# Designing a minibinder against a HigA antitoxin

An exposed phenylalanine marks one end of a largely helical site on the target, a bacterial addiction module antidote protein of the HigA family. A 68-residue minibinder lays two helices along this site.

Target sequence: MKIPTHRPPTHPGEMLLEEFMIDQSLTPQKIAESIGVTEQQIVDLIAGKQHITPSLALRLSRFFGISVDFWMNLQVRWDLLYYAQQAEAEFLNTINPFVA

Starting binder: MSKAEKLQEERKRKLVKKFAEYLEKLRADGASEARLETVKSQMAEFAEEFGFDPEEFMEELERELEAR

The two are predicted to dock like this:
Amino acid sequence: MKIPTHRPPTHPGEMLLEEFMIDQSLTPQKIAESIGVTEQQIVDLIAGKQHITPSLALRLSRFFGISVDFWMNLQVRWDLLYYAQQAEAEFLNTINPFVA
Amino acid sequence: MSKAEKLQEERKRKLVKKFAEYLEKLRADGASEARLETVKSQMAEFAEEFGFDPEEFMEELERELEAR
């Protein structure tokens, strides 16, 4: 498994699609049936319209054989980066540009 | 001179406030106390990467949460 480089932080749903589904020929319908959720929930996750909840993380962990922590930490890390970007944006604007 | 220290302190304050907002959102969305403690642990690690002392950061975060 490879983490994409040279791009902004990836929403967990994009990670699911790009790193787990495409190479395995998995569809949202197949995943939904396998883990007991609606197809729409998987579609919404991939589209970035839904977060990975603890329940979904447990189901994905069982299905893919990857730790629950991987899924949960991916969502938390995305959220923390988002909130930190808001805090940092105003600060950076105050510092930049340097006036020689 | 101390300009950089003042800016670093202001950065910490703003990050503390934003992380408090995130925790409030998680609690409103039904996150358990155990879940919130796990998230706080990740916040301490995140703060350290920003160059803040994680213990001081978390003390300020707890004070911010209590004030809300």

Every structure and binding outcome here comes from prediction, not measurement. Each design is compared with its parent, the best design so far. Replacements are always in the binder; in what follows, residues numbered up to 50 are the binder's and higher ones are the target's.

1. F19M/M43R replaces binder Phe19, which rests on target Leu80 and Tyr83, and Met43, which also meets Leu80. Is this a stronger binder? No, it is predicted to be far weaker, and it has no reliable placement on the target. Losing an aromatic ring, bringing a charge up to the nonpolar Leu80, or both may be responsible.

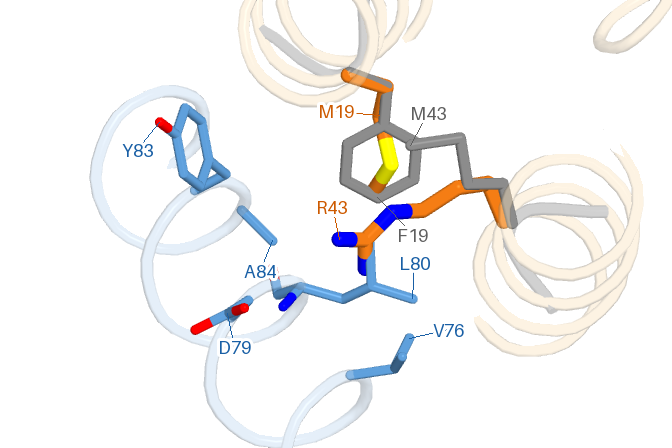
F19M/M43R overlaid on the parent's pose near target Leu80 and Tyr83, with old side chains gray, new ones orange and target residues blue. These views use one predicted model apiece and draw its polar contacts as dashes; only those that persist from model to model count as bonds in the text.

2. Binder Lys18 lies against target Tyr83, Gln86 and Ala87, while Tyr22 hydrogen-bonds to Asp79 and touches Leu80 and Tyr83. Does K18L/Y22M impair binding? Yes, predicted binding is badly impaired, leaving no trustworthy pose. Methionine cannot reproduce tyrosine's hydrogen bond, a plausible cause, though the lysine's loss may contribute.

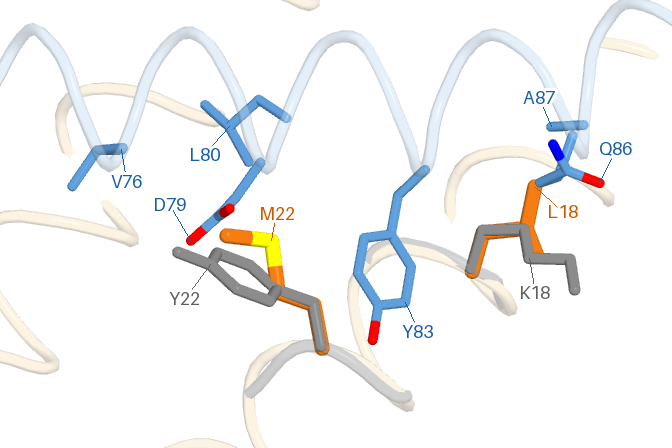
K18L/Y22M overlaid on the parent's pose near target Asp79, Tyr83 and Gln86.

3. Consider L7F/K25A, where binder Leu7 touches target Phe91 and Lys25 only grazes Tyr83. Is it worth making? Not for binding, since little change is expected, and the parent stays. Phe7 still meets Phe91, Ala25 has no lasting contact, and Phe50 picks up Ala84. Apparently a ring offers Phe91 little that leucine does not.

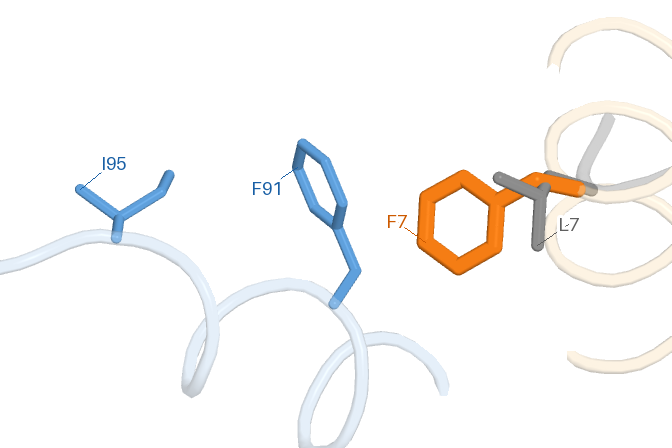
L7F beside target Phe91 and Ile95.

4. Binder Lys14 touches target Ala87 and forms a salt bridge with Glu90, Arg35 brushes Met72, and Phe46 covers Leu80, Leu81 and Ala84. Does K14I/R35M/F46Y undermine what the parent does well? No, it builds on it, with better predicted binding, and becomes the parent. Ile14 spans Ala87, Glu90 and Phe91, Met35 settles against Met72, and Tyr46 keeps only Leu80. Lys18 leaves Tyr83 and takes over the Glu90 bridge, while Phe50 shifts from Glu88 to Ala84. Adding nonpolar packing while keeping Glu90 paired may explain the gain, but no single replacement can be credited.

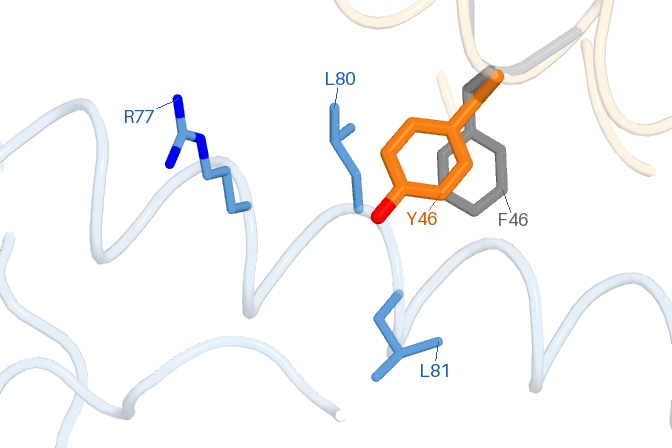
F46Y near target Arg77, Leu80 and Leu81, with the old binder overlaid on the new pose.

5. K18Y/E21I/G30R replaces the binder lysine now paired with target Glu90, plus two residues that skim Tyr83 and Pro54, respectively. Does this design bind more strongly? No, it is predicted to bind about as well, and is set aside. Tyr18 hydrogen-bonds to Glu90 and reaches Tyr83, and binder Lys17 supplies a salt bridge to Glu90. Ile21 and Arg30 make little or no contact. The new polar links probably offset the lost one.

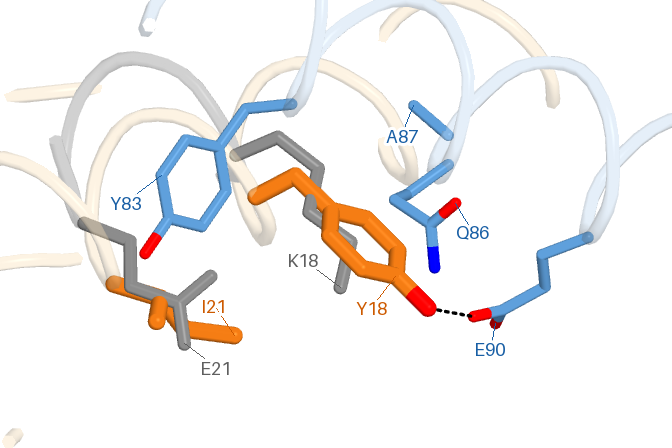
K18Y/E21I beside target Tyr83, Gln86, Ala87 and Glu90.

6. Binder Leu7 sits against target Phe91, and Tyr46 against Leu80. Does enlarging both with L7W/Y46W impair binding? No, modelled binding is left intact, though without a gain the parent stays. Trp7 extends to Ile95, Trp46 adds Leu81 and Ala84, and binder Glu10 meets Phe91. Both positions seem to have room for bulk, but touching more of the target need not mean a better design.

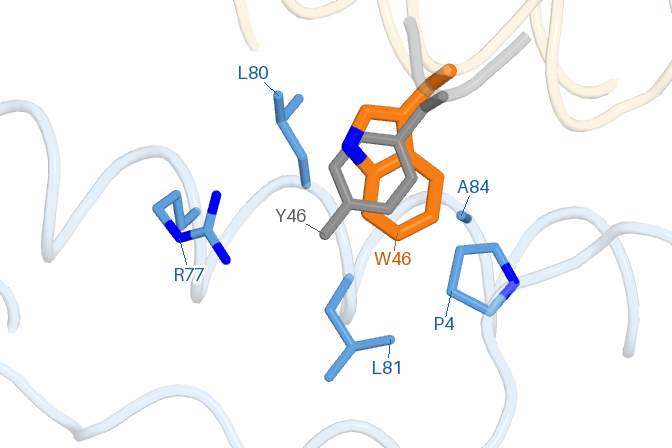
Y46W beside target Arg77, Leu80, Leu81 and Ala84.

7. Binder Asp29 hardly reaches target Pro54, and Thr38 hardly reaches Asn73. Is D29E/T38N worthwhile? Probably, yes: a gain in binding is predicted, and both replacements are carried forward. Glu29 leans on Pro54 and hydrogen-bonds to His51, while Asn38 remains marginal. Glutamate's extra methylene plausibly supplies the reach, although the two replacements are not tested separately.

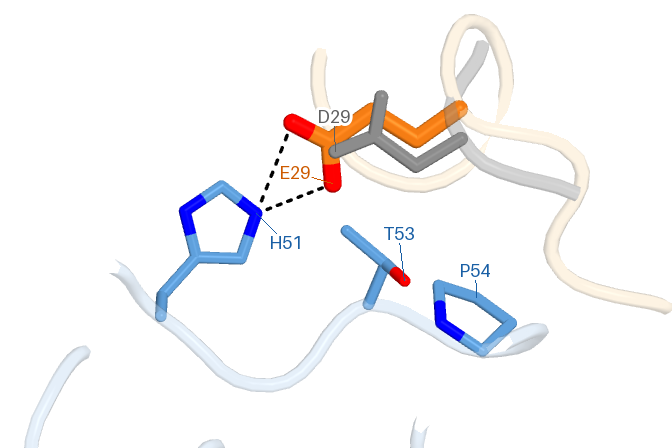
D29E beside target His51, Thr53 and Pro54.

8. L7E/Y22L/E29S alters the binder's contacts with target Phe91, the patch around Asp79, and His51 and Pro54, respectively. Does it undermine the parent's strengths? Yes, predicted binding falls steeply. Glu7, Leu22 and Ser29 all keep their packing partners, but the hydrogen bonds to Asp79 and His51 vanish, as does the one from binder Gln42 to Asn73. Packing alone appears insufficient, and a charge beside Phe91 may add to the cost.

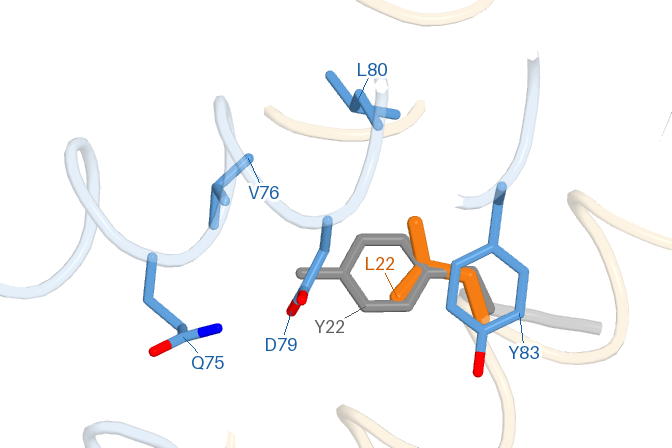
Y22L beside target Asp79, Leu80 and Tyr83.

9. Binder Lys18 pairs with target Glu90, and Lys25 lightly brushes His51 and Tyr83. Is K18R/K25L a stronger binder? No, its computed binding is about the same, so the parent is kept. Arg18 preserves the salt bridge and the packing against Gln86 and Ala87, Lys17 also pairs with Glu90, and Leu25 stays peripheral. Either long, positive side chain seems to suit position 18.

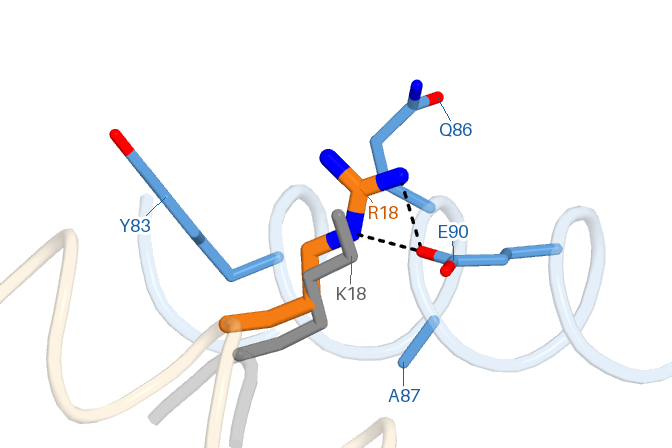
K18R beside target Gln86, Ala87 and Glu90.

10. Binder Leu7 meets target Phe91, Phe19 covers Leu80 and Tyr83, and Tyr46 now touches Leu80 and Leu81, hydrogen-bonding to the latter's backbone. Does L7Y/F19K/Y46W impair binding? Yes, severely in the prediction, and no dependable complex emerges. Because Trp46 and aromatic residues at position 7 are tolerated in earlier designs, suspicion falls on Lys19, which would put a charge on a nonpolar patch.

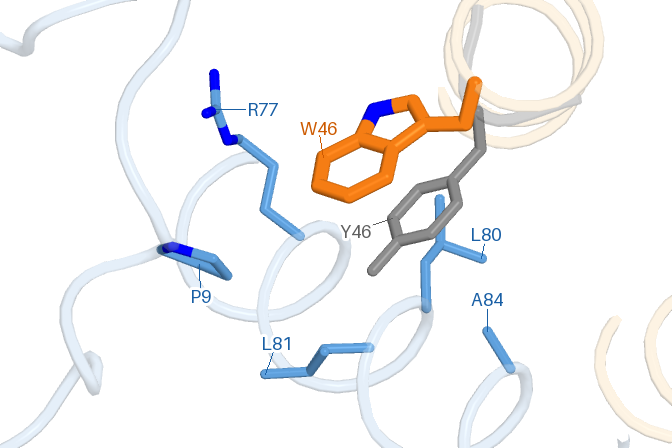
Y46W overlaid on the parent's pose near target Arg77, Leu80 and Leu81.

11. Y22E/A31I/M43A replaces the binder tyrosine bonded to target Asp79, a loop alanine just within reach of Pro54, and the methionine on Leu80. Is it worth trying? Probably not; binding is predicted to drop sharply, and the pose is uncertain. Glu22 would face a like charge in Asp79, and Ala43 would cover less of Leu80. Either could matter, as could the bulkier loop residue.

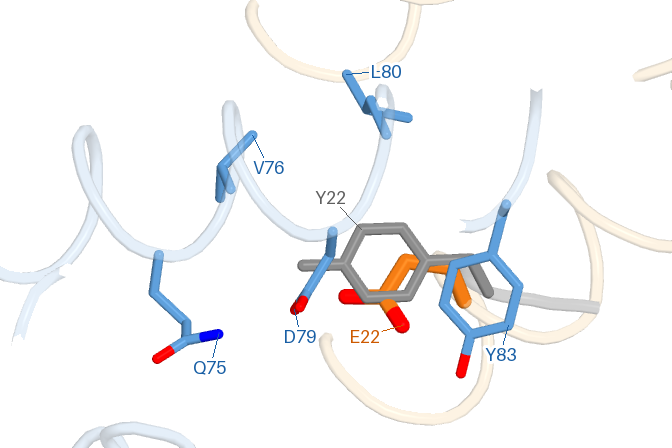
Y22E beside target Asp79, Leu80 and Tyr83.

12. Binder Arg11 forms a salt bridge with target Glu88 and lies along Phe91, while Tyr46 engages Leu80 and Leu81. Does R11L/Y46I undermine that arrangement? Yes, weaker binding is expected. Leu11 touches the same partners without the bridge, Ile46 retains only Leu80, and Phe50 gains Glu88. The lost charge pair and the reduced contact at position 46 are both reasonable explanations.

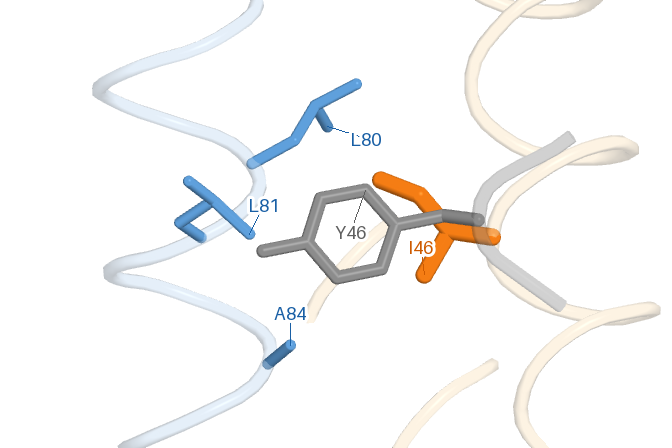
Y46I beside target Leu80, Leu81 and Ala84.

13. Binder Lys18 pairs with target Glu90, Val39 and Gln42 both touch Val76, and Gln42 also hydrogen-bonds to Asn73. Does K18V/V39K/Q42M make a stronger binder? No, it is predicted to be much weaker and cannot be placed with confidence. Valine cannot pair with Glu90, and Lys39 would bring a charge against the nonpolar Val76, so several penalties may combine.

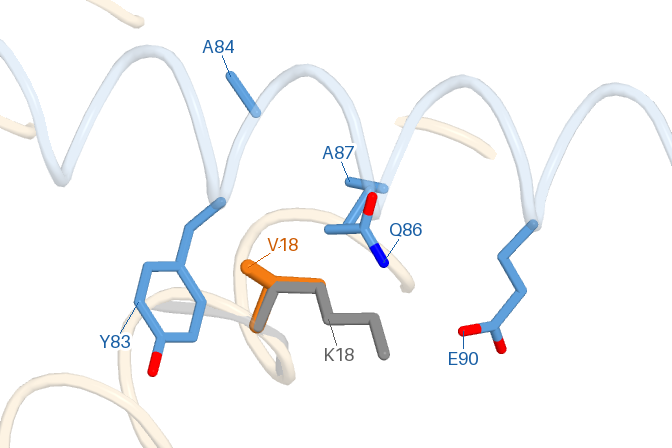
K18V overlaid on the parent's pose near target Gln86, Ala87 and Glu90.

14. I14Y/L15F/Y22N enlarges two binder residues flanking target Ala87 and shortens the tyrosine that spans Asp79, Leu80 and Tyr83. Is binding impaired? Yes, it is computed to weaken. Tyr14 adds Thr94 and Phe15 adds Glu88, but Asn22 touches only Tyr83. The added contacts probably fail to make up for letting go of Asp79 and Leu80.

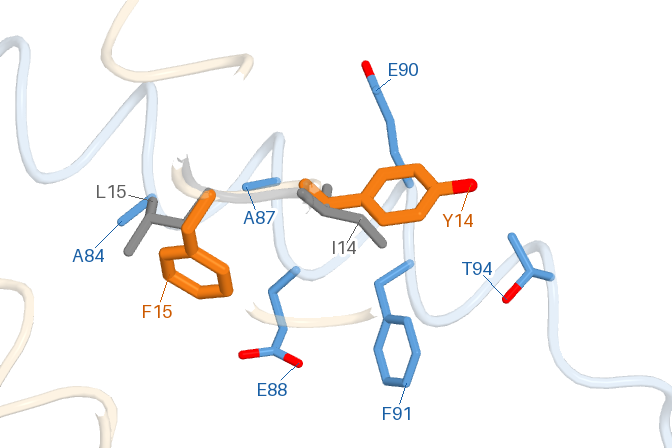
I14Y/L15F beside target Ala84, Ala87, Glu88, Phe91 and Thr94.

15. Binder Leu7 and Glu10 both rest against target Phe91. Would L7F/E10H pay off? Not in binding, where no real change is expected, so neither replacement is kept. Both new rings meet Phe91, and His10 also reaches Thr94. This edge of the interface appears to accept varied side chains without rewarding them.

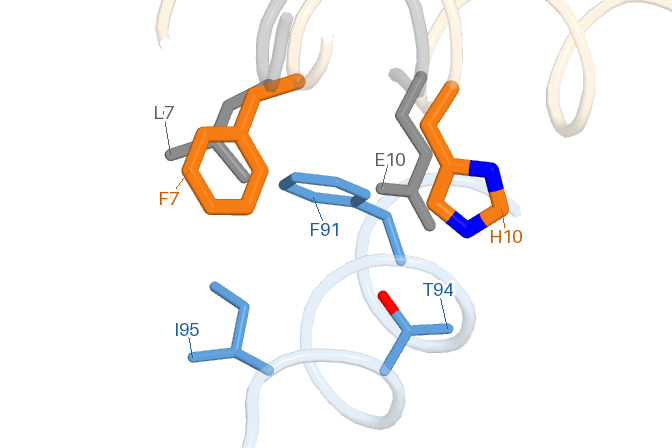
L7F/E10H beside target Phe91, Thr94 and Ile95.

16. E10K/Y46V reverses a binder charge next to target Phe91 and removes the tyrosine bonded to Leu81's backbone. Does it undermine the parent? No, it keeps pace in predicted binding, without displacing it. Val46 loses the hydrogen bond but touches Leu80 and Leu81, Lys10 adds Thr94, Phe50 gains Glu88, and Glu45 forms a salt bridge with Arg77. These may compensate, or the bond may matter little. Tolerance of valine also hints that R11L is the costlier part of design 12.

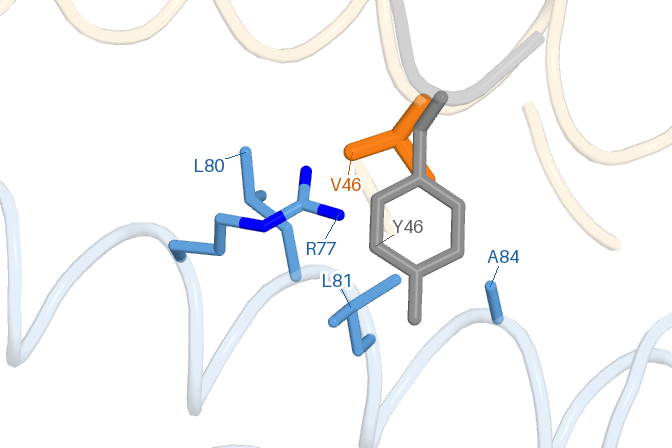
Y46V beside target Arg77, Leu80 and Leu81.

17. Binder Lys6 has no persistent target contact, Glu21 grazes target Tyr83, and Gln42 touches Val76 and hydrogen-bonds to Asn73. Is K6E/E21P/Q42L a stronger binder? Yes, it is predicted to be stronger, and it becomes the parent. Leu42 nestles against Asn73 and Val76, while Glu6 and Pro21 make no regular contact. Elsewhere, Met35 reaches Leu58 and Glu45 pairs with Arg77. Leucine may suit the surface around Val76 better, but proline, which tends to bend or break helices, could act indirectly, so the credit remains shared.

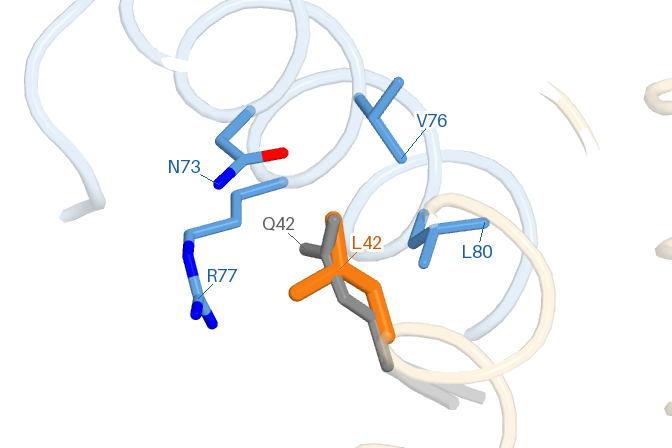
Q42L beside target Asn73, Val76, Arg77 and Leu80.

18. Binder Glu10 touches target Phe91, Tyr22 bonds to Asp79, and Leu42 covers Asn73 and Val76. Does E10R/Y22R/L42R impair binding? Yes, a large loss is predicted, with no credible pose. Although arginine could in principle pair with Asp79, bulky charged groups probably fit poorly around Val76 and Leu80.

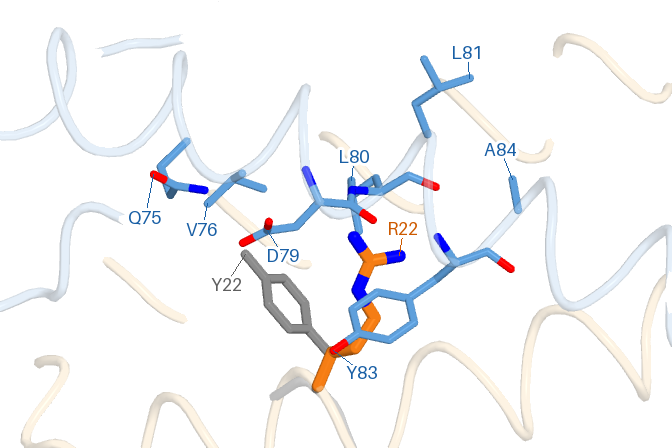
Y22R overlaid on the parent's pose near target Val76, Asp79, Leu80 and Tyr83.

19. Binder Lys18 bridges to target Glu90, while Glu29 now rests on Pro54 without its His51 bond. Is K18M/E29N worth making? Probably not, as binding is predicted to fall a long way. Met18 keeps Gln86 and Ala87 but loses the salt bridge, and the shorter Asn29 scarcely reaches Pro54. Loosening both ends of the interface together may explain the drop.

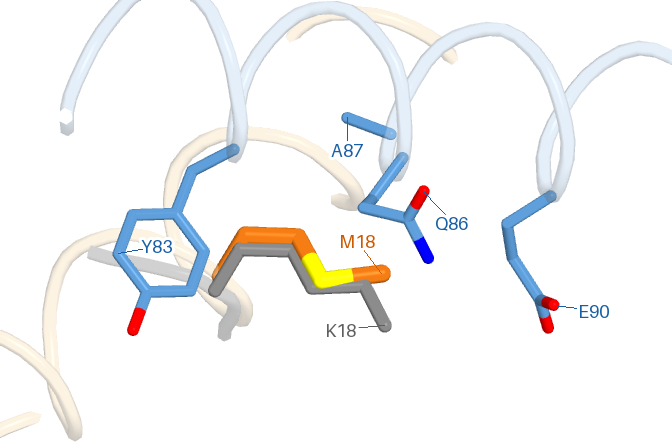
K18M beside target Gln86, Ala87 and Glu90.

The best overall is design 17, which carries K6E/K14I/E21P/D29E/R35M/T38N/Q42L/F46Y. It is predicted to bind far better than the starting binder, and its interface is modelled with confidence.

Final binder: MSKAEELQEERKRILVKKFAPYLEKLRAEGASEAMLENVKSLMAEYAEEFGFDPEEFMEELERELEAR

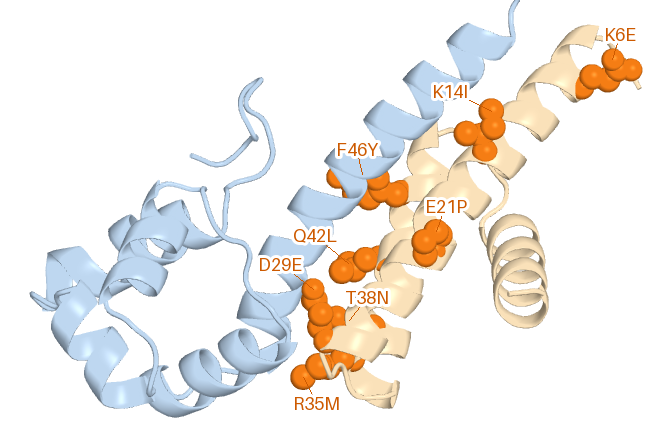
The final complex, with the target pale blue, the binder pale orange and side chains that differ from the start as orange spheres.

What does this target want from a binder? The predictions favor nonpolar cover along the target's helix: binder Val39 and Leu42 on Val76, Phe19 and Met43 on Leu80, Leu15 and Phe50 on Ala84, and Ile14 on Ala87 and Phe91. Tyr22 combines such packing with a hydrogen bond to Asp79. Every design that replaces it fares worse, though always with other replacements present.

Around that core, they favor complementary charges, with binder Arg11 facing target Glu88, Glu45 facing Arg77, and Lys18 facing Glu90, where arginine or a hydrogen-bonding tyrosine also serves. The best design extends its footprint with Glu29 and Ala31 on Pro54, Met35 on Leu58 and Val68, and Asn38 bonded to Asn73. Binder positions 7, 10 and 46 allow some variety, but extra bulk there brings no predicted gain. The predictions argue against charges at binder positions 19, 22, 39, 42 and 43, against short side chains at 29, and against purely nonpolar residues at 11 and 18.